Side-chain swaps in a nanobody against an ArnR1-like domain

The target is an ArnR1-like winged helix-turn-helix domain-containing protein from Nitrososphaerota.

Target sequence: MNYRDKTDISATILEVANGGASKSKIISIAFLNHSSSLQYFRMLLKNNLLVYQKEKRMFKTTPTGIQFLQLYHLMNELVNENNNLSSIHGAT

Starting nanobody, numbered sequentially along its chain: DVQLQESGGGLVQAGGSLRLSCAASGSISSMHMMGWWRQAPGKEREFVARIDNDGSTNLADSVKGRFTISIDSAENTLALQMNRLKPEDTAVYYCFAIRFSIYWGQGTQVTVSS

Predicted structure:
């Protein structure tokens, strides 16, 4: 069972919301319960990583949110989150 | 944990076609979303295309009408059909999948010569 930290969950939400997504779609794909979803939406909106488009009733990843995703992928490559374990992966 | 492996990259002349594949270590049907990002030399990574578990697709404006994303259930692979390729499509193409978190492949190089 893999643990998901707050950064992993945030990246998942931002990927789903890239180009716009309903709240229900984000919650479904990011595998969130109601309580968890509130804290993530609040945090992402506050930090301008996500924006709510009232007229479309959708959340959309902002340019800053796209930058978060780019950095998230880079960080995972550099530290090889699963790849540090995966570089010994054939040994385990 | 999900492992992804891209294949099908290579060198192709402008106007040509290429089909990328992404193999997954688990059943592709268990993924909530799969897709592709790409990164050209010296540029930021950019979204290309995705397909959700309900079959709906989303493609970047720069590739709409030229690229098609699909699931091959028999091969347990995600595919990206790239037609009418342009030099600006030259990039490393990364497969991604969402299960519990985002997983990425190692990338495959696509080079489009004029």
């Amino acid at each position: 069972m893999n643990y998901r930290d707050k950064t992993d969950i945030s990246a998942t939400i931002l990927e789903v919301a890239n180009g716009g997504a309903s709240k229900s779609k984000i919650i479904s794909i990011a595998f969130l319960n109601h309580s968890s979803s509130l804290q993530y939406f609040r945090m992402l909106l506050k930090n301008n990583l996500l924006v709510y488009q009232k007229e479309k009733r959708m959340f959309k990843t902002t340019p800053t949110g796209i930058q978060f995703l780019q950095l998230y992928h880079l960080m995972n490559e550099l530290v090889n989150e699963n790849n540090n374990l995966s570089s010994i992966h054939g040994a385990t | 944990d999900v492992q992804l492996q891209e294949s099908g990259g290579g060198l192709v002349q402008a106007g040509g076609s290429l089909r990328l594949s992404c193999a997954a270590s688990g059943s592709i049907s268990s993924m909530h979303m799969m897709g592709w990002w790409r990164q050209a030399p010296g540029k930021e990574r950019e979204f290309v295309a995705r397909i959700d578990n309900d079959g709906s697709t989303n493609l970047a404006d720069s590739v709409k009408g030229r690229f098609t994303i699909s699931i091959d259930s028999a091969e347990n692979t995600l595919a990206l059909q790239m037609n009418r390729l342009k030099p600006e499509d030259t990039a490393v193409y990364y497969c991604f999948a969402i299960r519990f978190s985002i997983y990425w492949g190692q990338g495959t190089q696509v080079t489009v010569s004029s």

Every structure here is a model, and every effect on binding comes from a computed interface score rather than an experiment.

We begin with Phe96Ile, in the binder's CDR3, where the phenylalanine lies against Glu15 on a target helix. Predicted affinity is far lower, and the starting design remains the running best. The mutant cannot be docked with confidence. A plausible reading is that the flat ring covers the glutamate's carbon chain in a way that a shorter, branched side chain cannot.

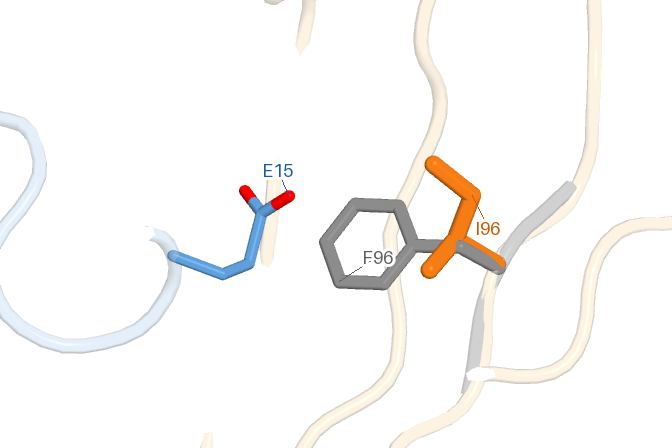
Phe96Ile laid onto the earlier pose beside target Glu15, with the old side chain gray, the new one orange and target residues blue. In every panel, a dashed line is a polar contact in that particular model; only those that persist from model to model count as bonds in the text.

Now take Ile98Leu, also in CDR3. The isoleucine rests against the target's Thr12, Glu15 and Ile29. This mutant is inferior by the score. Leucine keeps only Thr12, and although binder Asn58 gains a hydrogen bond to the target backbone, the nearby Phe100 and Ile102 lose contacts. The two side chains are isomers, so the position of the branch probably matters for seating the loop.

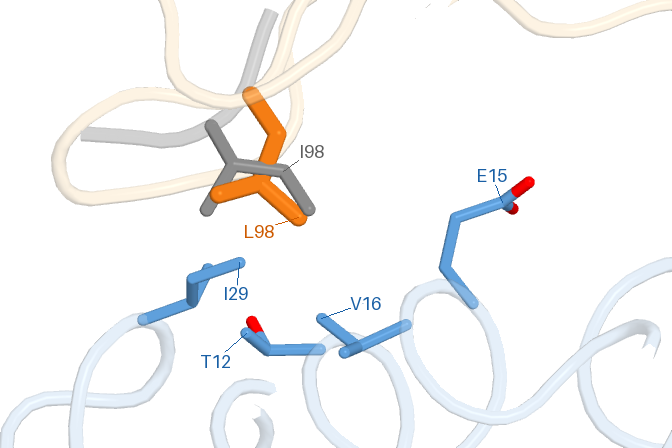
Ile98Leu with target Thr12, Glu15, Val16 and Ile29.

Phe100Ala removes a CDR3 ring that touches the target's Phe31, at a position whose backbone hydrogen-bonds to target Arg4. Predicted affinity is essentially unchanged, and we keep the starting design. Alanine merely grazes Arg4. An aromatic pair looks valuable in a model, but this one seems to contribute little overall.

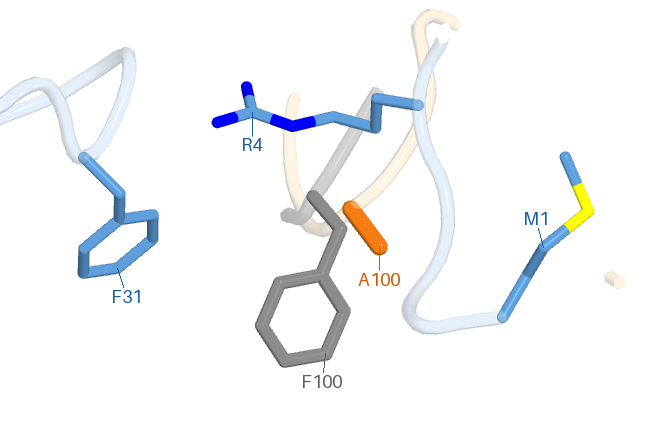
Phe100Ala with target Met1, Arg4 and Phe31.

Next comes Met33Phe + Asp52Tyr + Phe100Leu. In CDR1, Met33 touches the target's Val16; in CDR2, Asp52 forms a salt bridge with target Lys25; and Phe100 meets Arg4 and Phe31 as before. By the score, the mutant is greatly inferior. No reliable binding mode emerges. Added bulk and the loss of a charge pair are both plausible causes, but we cannot separate the swaps.

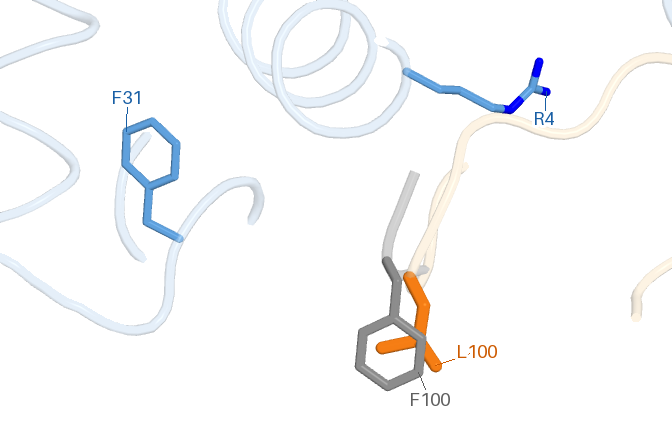
The Phe100Leu swap with target Arg4 and Phe31.

With Ile102Thr we stay in CDR3, where the isoleucine sits against Ala11, Thr12 and Glu15 of the target helix. Predicted affinity comes out much lower. Threonine only brushes Thr12, and the binder's framework Tyr94 loses its contact with target His73. Threonine branches as isoleucine does, but it is smaller and polar, so it probably leaves this patch of helix poorly covered.

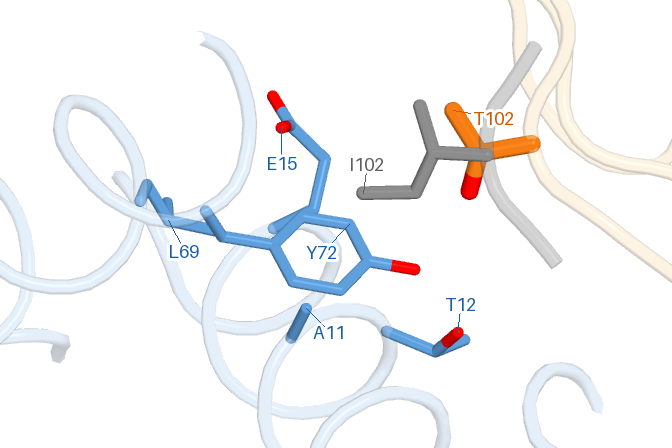
Ile102Thr with target Ala11, Thr12, Glu15, Leu69 and Tyr72.

Consider Phe96His + Phe100Ile + Tyr103Leu, all in CDR3. Phe96 covers the target's Glu15, Phe100 meets its Arg4 and Phe31, and Tyr103 just reaches its Asn2. The result is far inferior by the score. His96 and Ile100 make only glancing contact, and Leu103 makes none that lasts. Binder Ser56 gains a hydrogen bond to target Lys25, but binder Arg45 and Tyr94 both let go of target His73. The smaller, more polar ring at 96 is a suspect, though it is not tested alone.

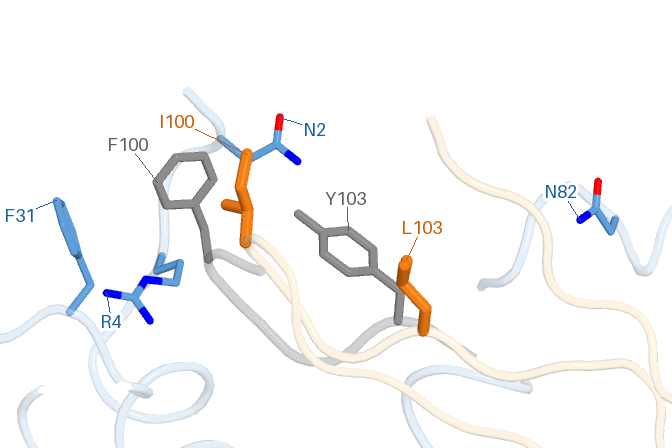
Phe100Ile and Tyr103Leu with target Asn2, Arg4, Phe31 and Asn82.

In Asp52Thr + Ile98Leu + Ser101Gly, the aspartate starts out paired with target Lys25, the isoleucine lies on Thr12, Glu15 and Ile29, and the CDR3 serine skims Arg4 and Thr12. Here predicted affinity is lower. Thr52 replaces the salt bridge with a neutral hydrogen bond, Leu98 misses Glu15, and Gly101 is out of touch with the target. Contacts appear elsewhere, including binder Met33 against target Glu15, while binder Tyr94 loses His73. Ile98Leu is unfavorable by itself, so it may explain the result without the other swaps.

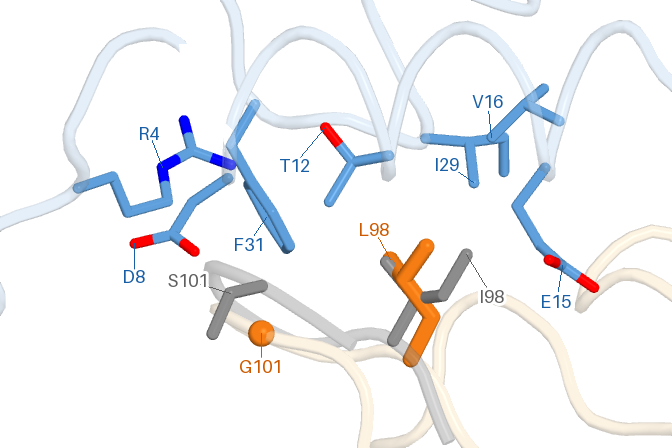
Ile98Leu and Ser101Gly with target Arg4, Asp8, Thr12, Glu15, Val16, Ile29 and Phe31.

Phe100Gln returns to the residue whose ring meets target Phe31 and whose backbone bonds to target Arg4. This mutant is superior by the score and becomes the running best, so Gln100 is carried forward. Glutamine keeps the backbone hydrogen bond and gives up Phe31. No new contact explains the gain. Perhaps a polar side chain suits the spot beside the target's N-terminal loop, while preserving a backbone bond that alanine loses.

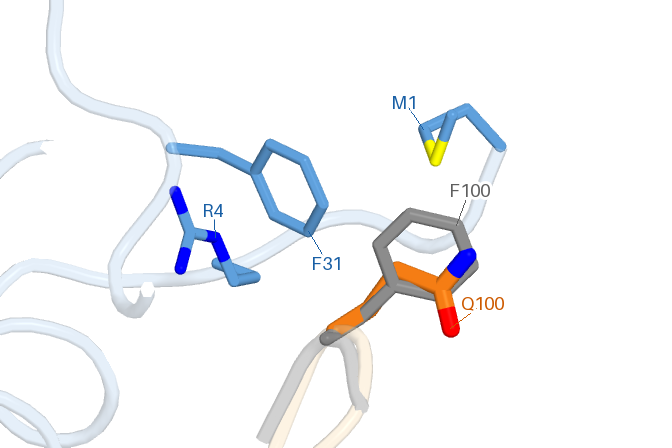
Phe100Gln with target Met1, Arg4 and Phe31.

On that background we try Arg50Phe. This CDR2 arginine hydrogen-bonds to the target backbone at Glu15, Val16, Asn18 and Gly20, where a helix gives way to a loop. Predicted affinity is far lower than for the running best. The modelling finds no trustworthy placement for the mutant. A phenyl ring cannot donate those bonds, and its rigid bulk may fit badly against exposed, polar backbone.

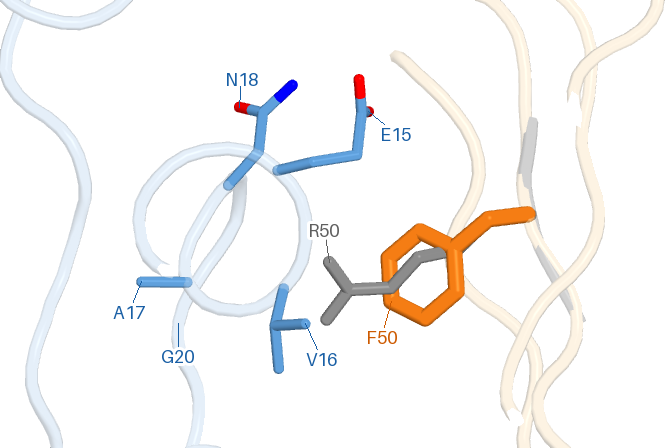
Arg50Phe laid onto the earlier pose, with target Glu15, Val16, Ala17, Asn18 and Gly20.

Ile102Leu changes the residue lying along the target's Ala11, Thr12 and Glu15. By the score, it is inferior. Leucine keeps Ala11 and Glu15 but trades Thr12 for Tyr72. Elsewhere, binder Ile98 picks up target Ile29, and binder Asp54 loses a salt bridge to target Lys25. The penalty is milder than threonine's on the earlier background, which suggests that nonpolar bulk matters here and that isoleucine's shape adds something further.

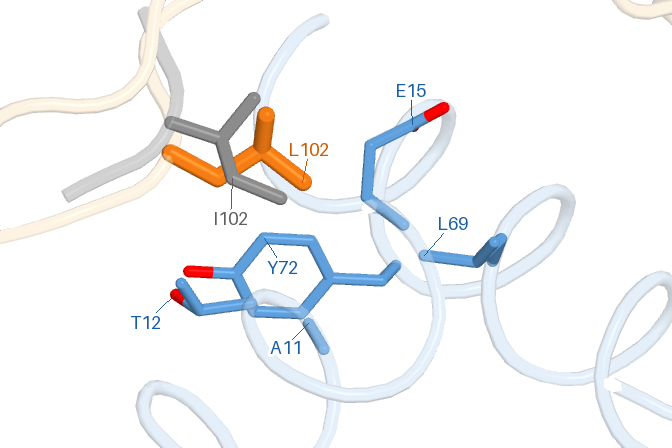
Ile102Leu with target Ala11, Thr12, Glu15, Leu69 and Tyr72.

Asp52Pro + Ser56Asn + Asn58Leu falls entirely within CDR2. Asp52 pairs with the target's Lys25, Ser56 lightly touches that lysine, and Asn58 grazes target Asn18 and Gly19. We get a much lower predicted affinity. The arrangement of the complex becomes uncertain. Proline removes the charge and restricts the backbone, which could distort the loop, but either of its companions could share the blame.

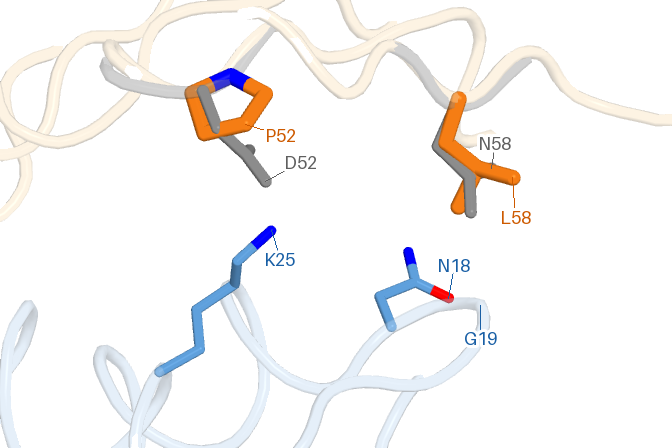
Asn58Leu and Asp52Pro laid onto the earlier pose, with target Asn18, Gly19 and Lys25.

Now look at Arg50Gln + Asp54Tyr + Tyr103Phe. Arg50 bonds to the target backbone around the helix end, Asp54 in CDR2 pairs with target Lys25, and Tyr103 has no persistent partner. The mutant is inferior by the score, and by a wide margin. Gln50 retains only the bond to Val16, and neither new ring engages the target. The binder shifts, bringing its Trp37 and Phe47 against target Asn18 while breaking its Arg45 salt bridge to Glu77 and its Gln100 bond to Arg4. The loss of several polar anchors together is a likely cause.

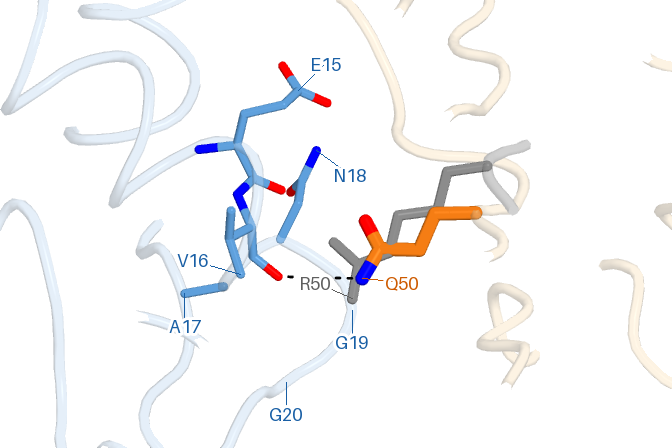
The Arg50Gln swap with target Glu15, Val16, Ala17, Asn18, Gly19 and Gly20.

His32Leu + Asp54Tyr + Phe96His spans all three binding loops. His32 in CDR1 leans on the target's Ile29 and Phe31, Asp54 pairs with its Lys25, and Phe96 covers its Glu15. Predicted affinity is again far lower. There is no dependable model of the complex to inspect. Asp54Tyr and Phe96His have each appeared in another poor combination, so we learn little about His32Leu itself.

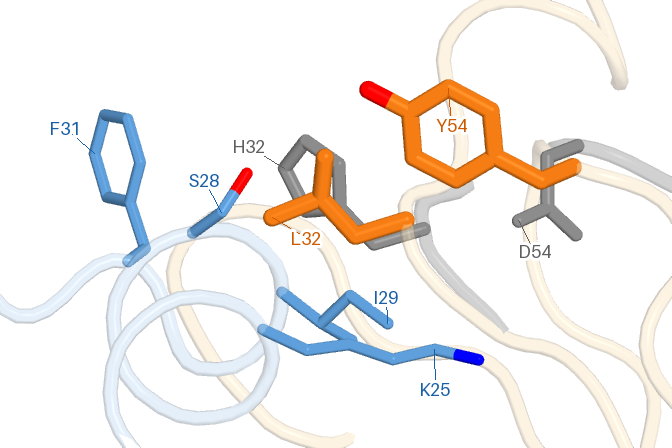
His32Leu and Asp54Tyr with target Lys25, Ser28, Ile29 and Phe31.

Met33Leu + Ile98Leu + Ile102Thr alters residues along one target helix: Met33 touches Val16, Ile98 touches Thr12 and Glu15, and Ile102 touches Ala11, Thr12 and Glu15. By the score, this mutant is far inferior. Leu33 keeps Val16, but Leu98 holds only Thr12, and Thr102 is left brushing His73. The binder moves, and its framework Trp37 loses both its hydrogen bond and its packing with target Glu15. Both isoleucine swaps are unfavorable alone, so a loosened hold on this helix is the likely explanation.

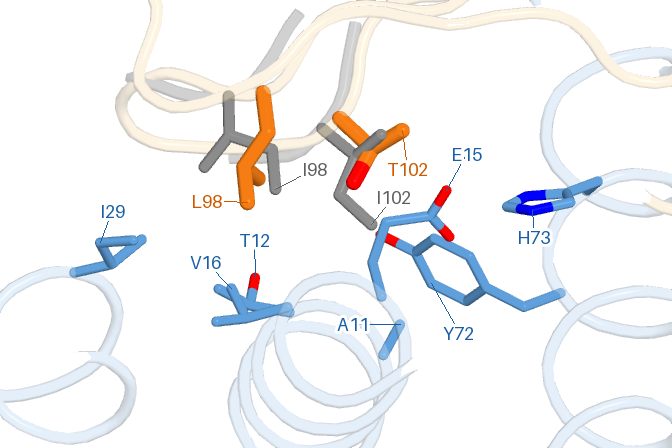
Ile98Leu and Ile102Thr with target Ala11, Thr12, Glu15, Val16, Ile29, Tyr72 and His73.

Arg99Tyr replaces a CDR3 arginine that only skirts the target's Ile29 and Phe31. The two designs are about level by the score, and the running best stays. Tyrosine finds no lasting partner. This side chain probably faces mostly solvent, where exchanging a charge for a ring makes little difference.

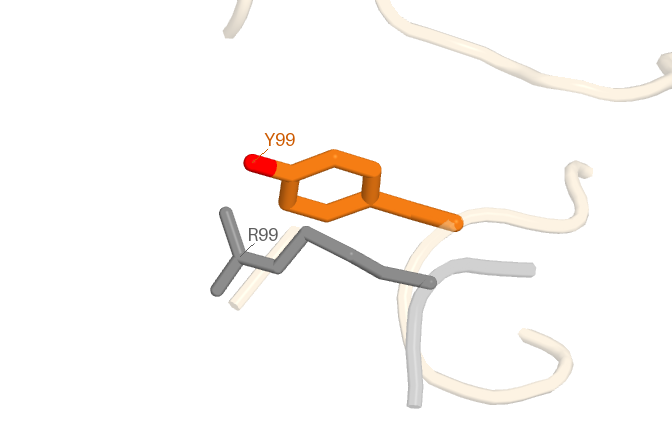
Arg99Tyr, with no target residue close enough to be drawn.

Then we have His32Arg + Asp52Thr + Ile102Ala. His32 contacts the target's Ile29 and Phe31, Asp52 pairs with its Lys25, and Ile102 lies on its Ala11, Thr12 and Glu15. The combination gives a lower predicted affinity. Arg32 keeps the histidine's partners, Thr52 rests on Ile29, and Ala102 scarcely reaches the target. As the binder repositions, it gains some packing, but its Arg45 loses target Gln70 and Glu77. Too little bulk at 102 would fit the other swaps there, although the lost charge at 52 may contribute.

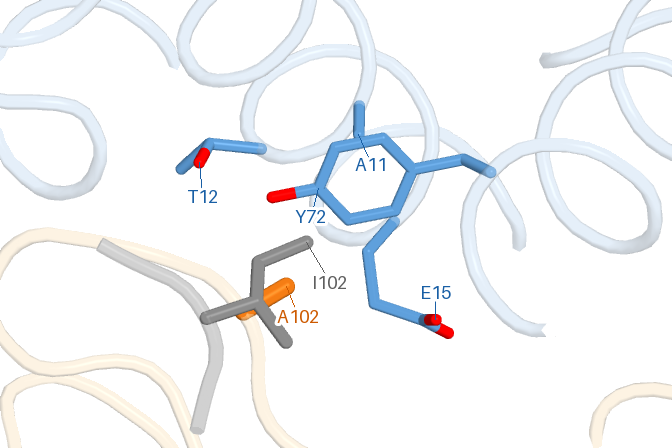
The Ile102Ala swap with target Ala11, Thr12, Glu15 and Tyr72.

In Arg50Ser + Ser101Arg + Tyr103Gln, we start from Arg50 bonded to the target backbone, Ser101 just touching target Arg4, and Tyr103 without a regular partner. Predicted affinity is higher, and this mutant becomes the running best, with all three swaps carried forward. Ser50 and Gln103 make no sustained contact. Arg101 forms a salt bridge with target Asp8, hydrogen-bonds to the backbone of Tyr3, and lies against Arg4 and Asp8. Binder Ile102 also gains target Tyr72, and framework Trp104 hydrogen-bonds to target His73.

The long, positive side chain at 101 is the tempting explanation, but no mutant isolates it. Notice that Arg50's hydrogen bonds prove dispensable in this setting. Serine may avoid the crowding that phenylalanine could cause, or the new CDR3 contacts may offset a real loss.

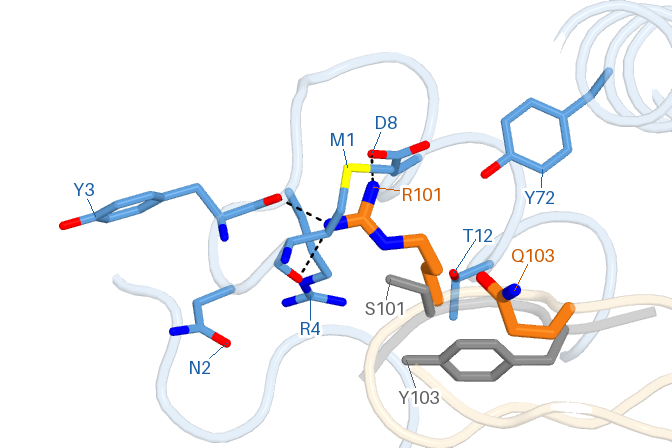
Ser101Arg and Tyr103Gln with target Met1, Asn2, Tyr3, Arg4, Asp8, Thr12 and Tyr72.

From there we try His32Asp + Ser56Asn + Arg99Ser. His32 rests on the target's Ile29, Ser56 grazes its Lys25, and Arg99 has no consistent contact. Against the running best, the mutant is greatly inferior by the score. Its position on the target cannot be modelled reliably. A negative charge beside nonpolar Ile29 is a plausible problem, but Ser56Asn also appeared in an earlier poor combination, so the cause remains open.

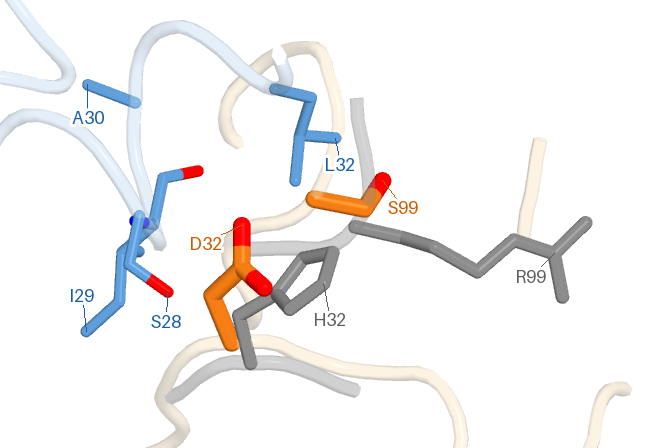
His32Asp and Arg99Ser laid onto the earlier pose, with target Ser28, Ile29, Ala30 and Leu32.

The best design overall is therefore the starting nanobody with Arg50Ser + Phe100Gln + Ser101Arg + Tyr103Gln. Its predicted affinity is higher than the start's, and its interface is modelled with confidence.

Final sequence: DVQLQESGGGLVQAGGSLRLSCAASGSISSMHMMGWWRQAPGKEREFVASIDNDGSTNLADSVKGRFTISIDSAENTLALQMNRLKPEDTAVYYCFAIRQRIQWGQGTQVTVSS

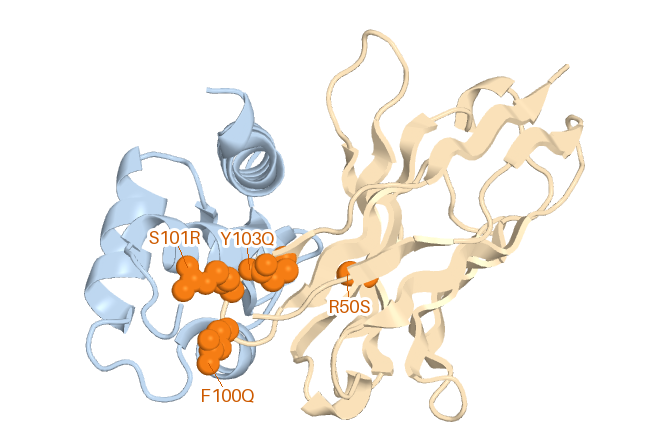
The whole final complex, with the target pale blue, the binder pale orange and the side chains that differ from the start as orange spheres.

So what does this target want from a binder? The predictions favor close, well-shaped nonpolar cover for the helix bearing its Ala11, Thr12, Glu15 and Val16. The binder's Phe96, Ile98 and Ile102 have the clearest support, since every single swap at those positions lowers predicted affinity. Its Met33 and Trp37 complete that patch, and its His32 rests on target Ile29. On the target helix carrying Gln70, Tyr72, His73 and Glu77, the binder's framework Arg45, Tyr94 and Trp104 supply charge, hydrogen bonds and aromatic packing, though none is tested by a swap.

Around that core, the predictions favor polar and charged partners: glutamine at binder position 100, with its backbone bonded to target Arg4, and, on the evidence of combined swaps only, arginine at 101 facing target Asp8 and aspartate at 52 facing target Lys25. Binder position 50 accommodates arginine, or serine alongside Arg101 and Gln103, while position 99 takes arginine or tyrosine about equally well. What the predictions advise against is phenylalanine at 50, isoleucine in place of the ring at 96, a small or polar residue at 102, and treating leucine as a substitute for isoleucine at 98 or 102.